A binder for this site had to solve an awkward chemical problem: gripping a surface made largely of loops, where two arginines and a glutamate lay among polar groups and small hydrophobic patches. The target was a uracil-DNA glycosylase-like domain-containing protein. All structures and outcomes described here were computed predictions, untested by experiment.

Target sequence: MKIQSFPSISDANAKILILGTMPGAQSLTLNEYYGNRRNHFWQLLFAIFNEPYTTDYQEKKSLLLKNHIALWDVLQDCVREGSLDSAILQEVPNDFTNFLKAHPNITHIFFNGQQAAKFFKKYVTVDNNYTLVTLPSTSPANAGISYEGKLKAWRQILR

Starting binder: QKIFDLDKPELYERAYGLFDFLAALNLKYKKGKLSLSEVESEARSAVEAYFKNYPKDKKYFMGRADRTVALFSKPDFDFDKYIDKEWEKLKAQ

Predicted complex (target, then binder):
């Protein structure tokens, strides 16, 4: 099945960039980043920035923008069966050259999981020195680390 | 009795991926974008792909997927409530 990732949630004030690989099946169906409620991504971010958790997607997007966070995925499109990152074929990366030009204040790029980091390093060349940090995946499929362990690691996004 | 082995991280990830895919099929079915027979076909294709190298688990999850999809047409079926219970069963050793 051919799938396409979402446009970024960002503005020119972004200081950091957070990248996943591709949206999962529920996220694509809902048209929302991290739409699977069992994914810890949003809960972690609200906790890190000391905001009460909400399910309102507009408030989720607002949390990112007011904290100068750009959210995107490494891949623009691919062929994938289901939601399994290891089943990705025919991958095409997003255009990071133009994206980073449009976001000149980004200094740190955080990968949500190892697969995003691997695809980025495989396909993306950038001219500037960026600090690249791989964070533990927020997916519930990441059974090897607790919510508290994820929270501790993800606090690295604080600037 | 445990019927399949979730001790392996890759198998755990594949089971999660299947349930995330089934959740997406439920959303499409409720929106009228897929018929029940189309949902059944796509669910079985996902199990074949995800468990290609795990034939014992493939057989188990094929039955799981069939039973799960059969619930989609029931009035008041709440996929999120159902899957929370199923996921806890899969995590229990």
């Amino acid at each position: 099945m051919k799938i396409q990732s979402f446009p970024s949630i960002s503005d020119a004030n972004a200081k950091i960039l957070i990248l996943g690989t591709m949206p999962g099946a529920q996220s694509l169906t809902l048209n929302e980043y991290y739409g699977n409620r069992r994914n810890h991504f949003w809960q972690l971010l609200f906790a890190i920035f000391n905001e009460p958790y909400t399910t309102d997607y507009q408030e989720k997007k607002s949390l990112l923008l007011k904290n100068h966070i750009a959210l995107w995925d490494v891949l623009q499109d691919c062929v994938r069966e289901g939601s399994l990152d290891s089943a990705i074929l025919q991958e095409v990366p997003n255009d990071f050259t133009n994206f980073l030009k449009a976001h000149p204040n980004i200094t740190h790029i955080f990968f949500n999981g190892q697969q995003a980091a691997k695809f980025f390093k495989k396909y993306v060349t950038v001219d500037n020195n960026y600090t690249l940090v791989t964070l533990p995946s927020t997916s519930p499929a990441n059974a090897g680390i607790s919510y508290e362990g994820k929270l501790k690691a993800w606090r690295q996004i604080l600037r | 009795q445990k019927i399949f082995d979730l001790d392996k991280p890759e198998l755990y990830e594949r089971a999660y991926g299947l349930f995330d895919f089934l959740a997406a099929l439920n959303l499409k079915y409720k929106k009228g974008k897929l018929s029940l027979s189309e949902v059944e076909s796509e669910a079985r294709s996902a199990v074949e792909a995800y468990f290609k190298n795990y034939p014992k688990d493939k057989k188990y999850f094929m039955g799981r997927a069939d039973r799960t999809v059969a619930l989609f047409s029931k009035p008041d079926f709440d996929f999120d409530k159902y899957i929370d219970k199923e996921w806890e069963k899969l995590k229990a050793q």

The binder, a 93-residue miniprotein, met the target mainly through helix 1, with support from helices 2 and 4. Each variant was made from, and compared with, the best design so far, called the reference.

## Variant 1: D20A

In helix 1, binder D20 hydrogen-bonded to target Q26, N36, S83 and the backbone of A25. Mutation to alanine was predicted to diminish binding severely. The variant could not be placed reliably on the target, probably because a methyl group could sustain none of those hydrogen bonds.

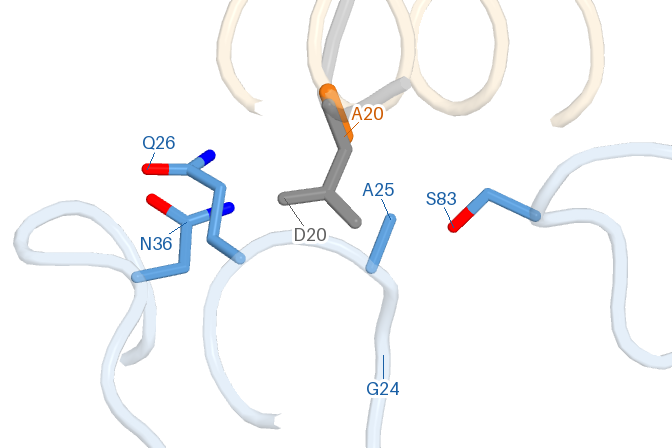
D20A near target G24, A25, Q26, N36 and S83, with the old side chain gray, the new one orange and target residues blue. The close-ups each come from a single predicted structure, whose polar contacts are dashed; some don't hold up in repeat predictions, and the text doesn't count them.

## Variant 2: S45Q

Binder S45, in helix 2, had no persistent contact with the target. Glutamine left predicted affinity essentially unchanged. The longer side chain also found no lasting partner, suggesting that this position contributed little to recognition.

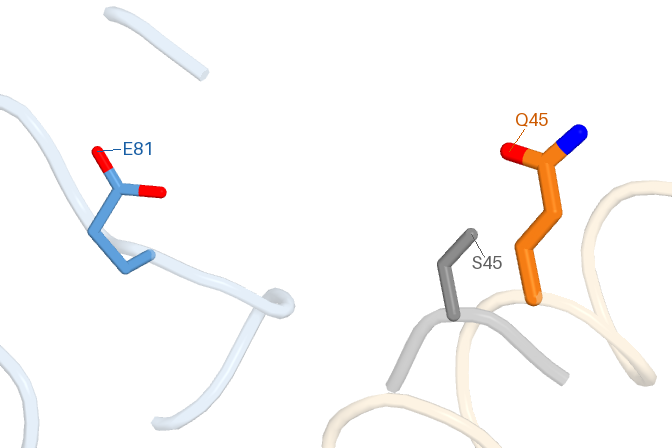
S45Q, shown with target E81.

## Variant 3: Y16D

Binder Y16, in helix 1, hydrogen-bonded to target N36 and rested against P140 and A141. With aspartate, predicted affinity rose, and this variant became the reference. D16 kept both packing partners and exchanged the hydrogen bond for a salt bridge to target R38, which binder W87 now also touched. Charge complementarity plausibly outweighed the contacts lost elsewhere, at target S83 and L84.

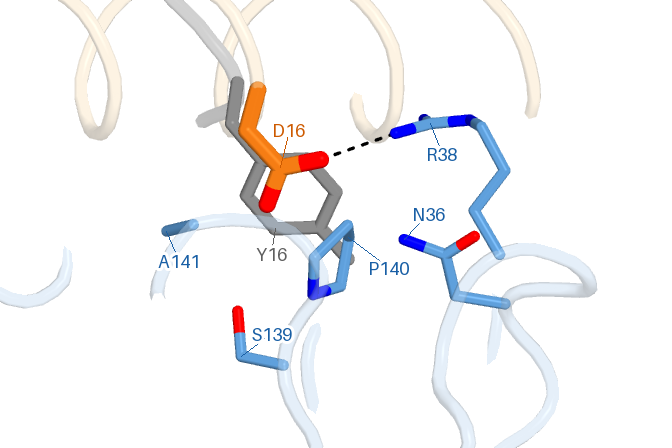
Y16D amid target N36, R38, S139, P140 and A141.

## Variant 4: D16K

Lysine reversed the charge of binder D16, the partner of target R38. Predicted affinity fell steeply, and no dependable binding geometry emerged. Repulsion between the lysine and that arginine was a likely cause.

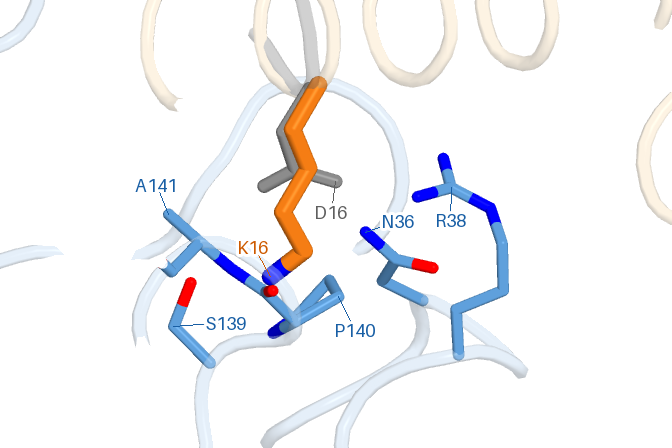
D16K laid onto the reference pose, with target N36, R38, S139, P140 and A141.

## Variant 5: Y50R

From helix 2, binder Y50 lay against target G82, S83 and L84 and hydrogen-bonded to the S83 backbone. Arginine was predicted to be highly damaging. The bound arrangement became uncertain, perhaps because this uncharged stretch of loop could not accommodate a long, strongly hydrated cation.

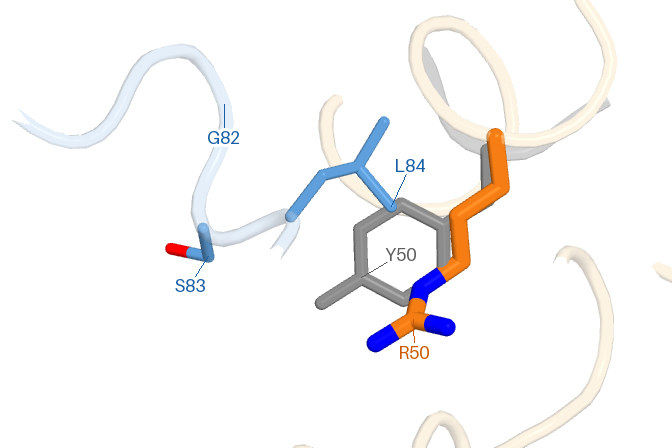
Y50R laid onto the reference pose, with target G82, S83 and L84.

## Variant 6: A23G

Binder A23, in helix 1, pressed against target Q26. Removing its methyl group was predicted to boost binding greatly, and A23G joined Y16D in the reference. Glycine only grazed Q26, while binder D20 regained its hydrogen bond and packing with target S83, and binder E13 again reached target L84. The extra room may have let the helix seat better, outweighing glycine's usual cost to helix stability.

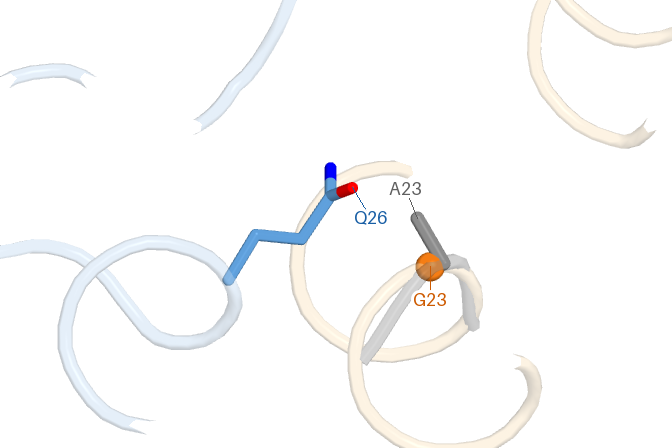
A23G beside target Q26.

## Variant 7: A49D

Binder A49, in helix 2, made only glancing contact with target E81. Aspartate was predicted to be tolerated, without benefit, and was not retained. It packed against E81 despite their like charges, while binder D84 switched its salt bridge from target R37 to R38. Added contact may have offset the repulsion.

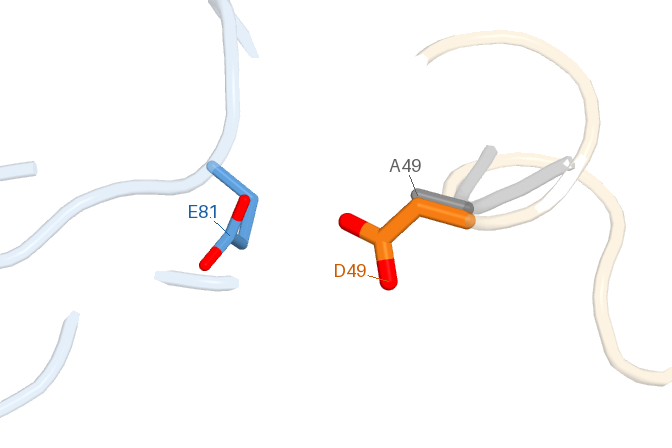
A49D beside target E81.

## Variant 8: D80Q

In helix 4, binder D80 held target R37 through a salt bridge, a backbone hydrogen bond and packing. Predicted affinity decreased sharply with glutamine. Q80 touched target R37 and R38 and hydrogen-bonded to Q26, but binder E13 and R14 lost hold of target L84. The placement of the charge apparently mattered, since a new bridge from binder D78 to R37 did not compensate.

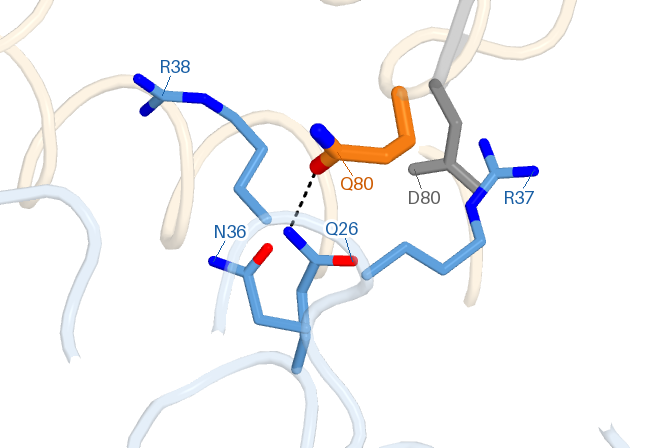
D80Q with target Q26, N36, R37 and R38.

## Variant 9: K28R

Binder K28, late in helix 1, leaned on target T29. Arginine preserved the charge but was predicted to diminish binding. It still touched T29, yet binder Y12 lost target A141, and binder E13 and R14 lost target L84. The broader side chain may have shifted the helix, at a cost that new polar contacts elsewhere did not repay.

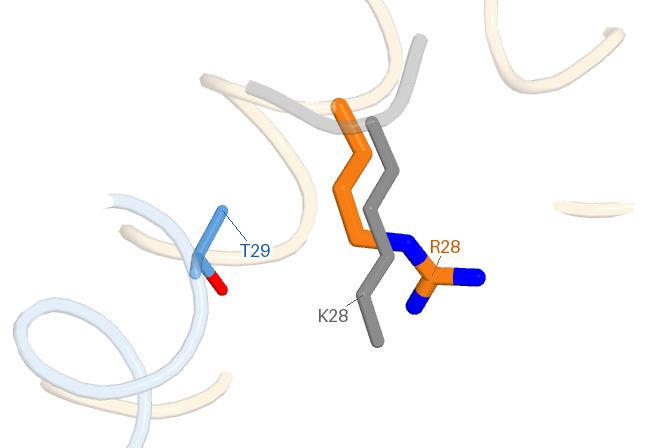
K28R beside target T29.

## Variant 10: K28Y

Tyrosine next replaced the same binder lysine beside target T29. A large fall in predicted affinity followed. The local contact again survived, but binder Y12 parted from both target A141 and A143. As with arginine, extra bulk at one end of the helix seemed to disturb the other.

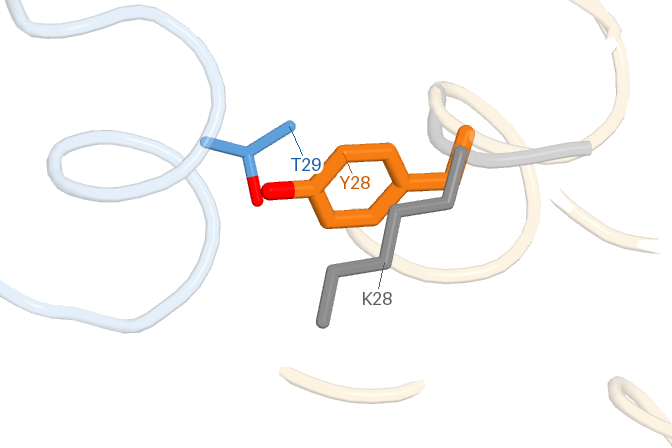
K28Y beside target T29.

## Variant 11: R14I

Binder R14, in helix 1, lay against target L84. Isoleucine made no appreciable difference to predicted affinity, so the reference stood. It too touched L84, suggesting that this contact relied on hydrocarbon surface more than on charge.

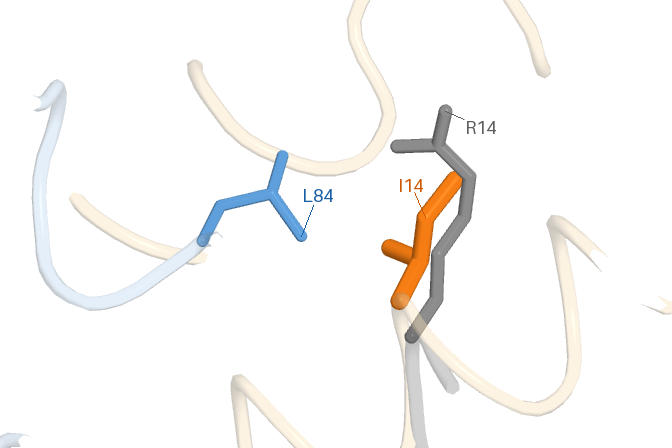
R14I beside target L84.

## Variant 12: D16L

In the reference, binder D16 bridged to target R38, hydrogen-bonded to S139 and touched P140 and A141. Leucine was predicted to be damaging. It preserved the packing but neither polar interaction, implying that the carboxylate offered something a nonpolar group of similar shape could not.

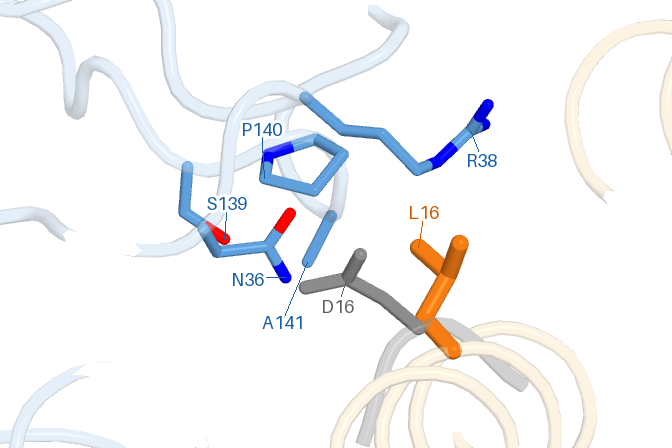
D16L amid target N36, R38, S139, P140 and A141.

## Variant 13: D16F

Phenylalanine replaced binder D16 and its carboxylate, which engaged target R38 and S139. Predicted affinity decreased. The ring reached target N36 as well as P140 and A141, but broader packing apparently could not make up for the missing polar interactions.

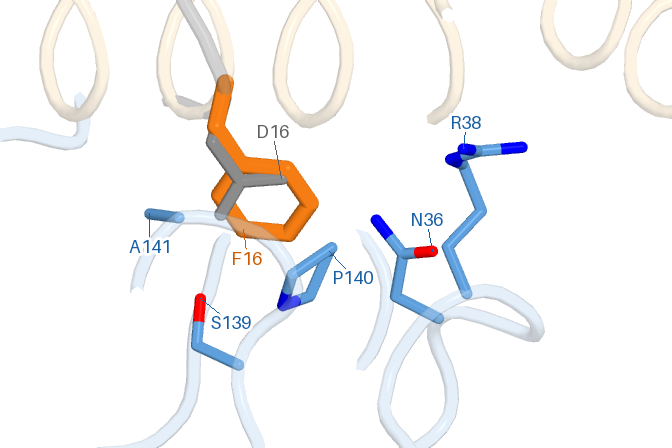
D16F amid target N36, R38, S139, P140 and A141.

## Variant 14: Y50A

Binder Y50 now covered target E81, G82 and L84, still hydrogen-bonding to the S83 backbone. Truncation to alanine was predicted to be advantageous, and the mutation entered the reference.

A50 scarcely reached target L84. Elsewhere, binder D20 gained contact with target G24, and target R38 exchanged its salt bridge with binder D16 for one with binder D80. A small residue may have allowed the interface to settle in a way that neither tyrosine nor, in an earlier background, arginine permitted.

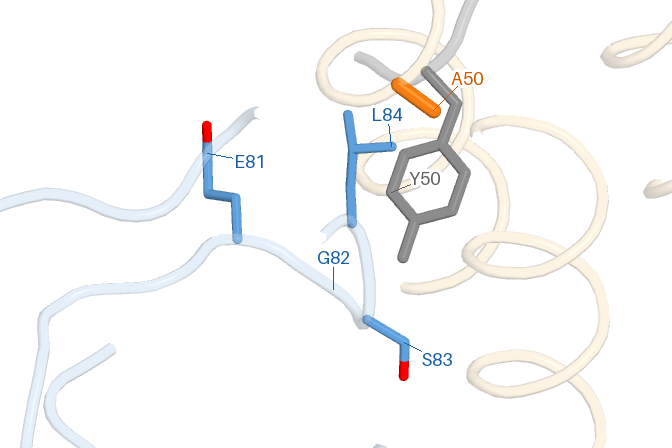
Y50A with target E81, G82, S83 and L84.

## Variant 15: F79W

Binder F79, in helix 4, just brushed target R38. With tryptophan, predicted affinity fell. The larger ring made only marginal contact with target Q26, and the recently gained contacts of binder D20 with target G24 and binder D80 with target R38 disappeared. Its bulk may have partly undone the new seating.

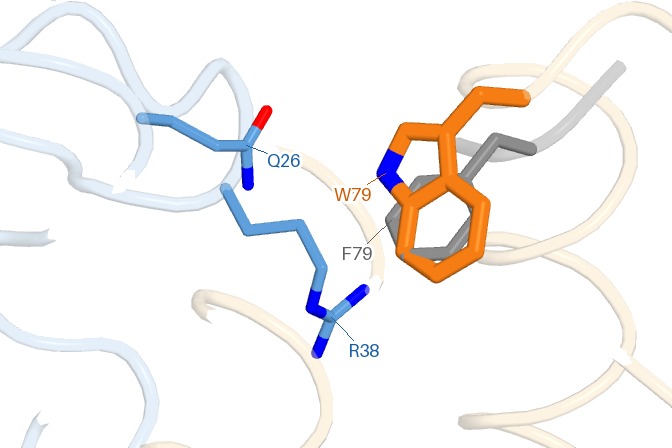
F79W with target Q26 and R38.

## Variant 16: R14W

Tryptophan replaced binder R14, which still rested on target L84. The mutation was predicted to be tolerated, with no clear gain, and was not carried forward. The indole touched target S86 as well as L84, but this position seemed largely indifferent to added surface.

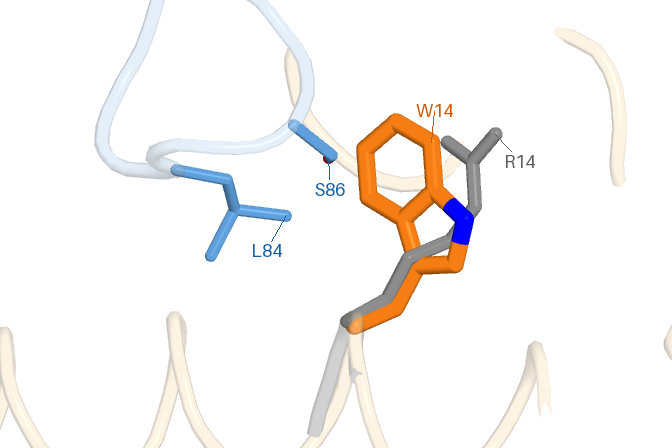
R14W with target L84 and S86.

## Variant 17: D16F in the Y50A background

Binder D16 now touched target P140 and A141 without a salt bridge. Phenylalanine was again predicted to diminish binding. The ring added contact with target N36, while binder D20 lost packing against target G24 and A25. A broken bridge could not explain this result; aspartate's small size or longer-range attraction to the arginines may also have counted.

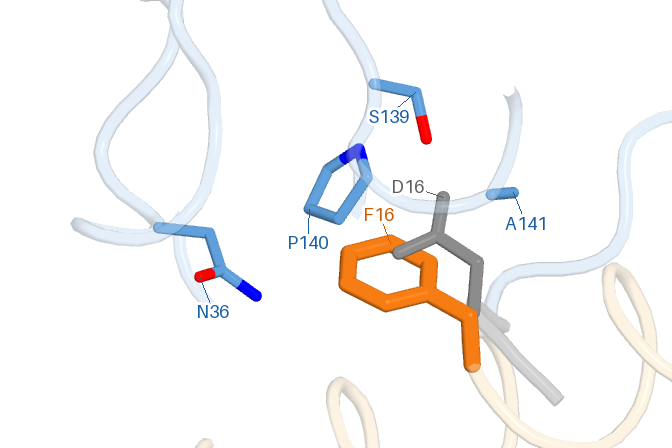
D16F amid target N36, S139, P140 and A141.

## What the predictions favored

The best design was variant 14, Y16D+A23G+Y50A, with a confidently modelled interface and predicted binding far better than that of the start.

Final binder: QKIFDLDKPELYERADGLFDFLGALNLKYKKGKLSLSEVESEARSAVEAAFKNYPKDKKYFMGRADRTVALFSKPDFDFDKYIDKEWEKLKAQ

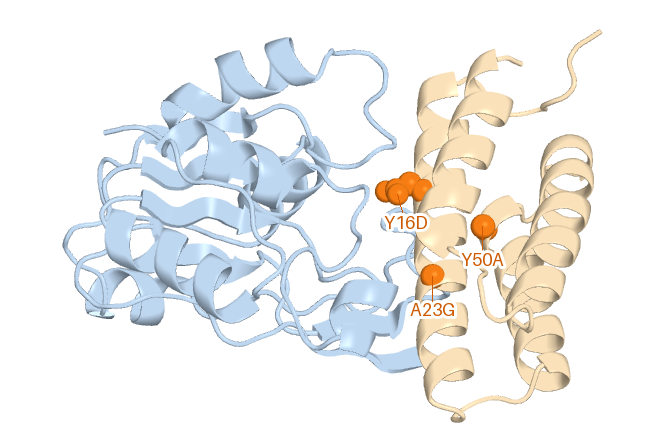
The final complex, with the target pale blue, the binder pale orange and side chains that differ from the start as orange spheres.

The predictions favored aspartate at three binder positions: D20 for hydrogen bonds around target A25 and Q26, D80 for pairing with target R37 and R38, and D16 against target P140 and A141, near R38. Around these, binder Y12, F21, A24, L27, I83 and W87 supplied packing, although their preferences went untested.

Small side chains were preferred at binder positions 23 and 50, where glycine and alanine gave up direct contact and seemed to improve the fit elsewhere. Lysine was the best residue tried at 28, whereas 14, 45 and 49 accepted the mutations made there. The changes to avoid in the binder were removal of any of the three key carboxylates, positive charge at 16 or 50, and added bulk at 28 or 79.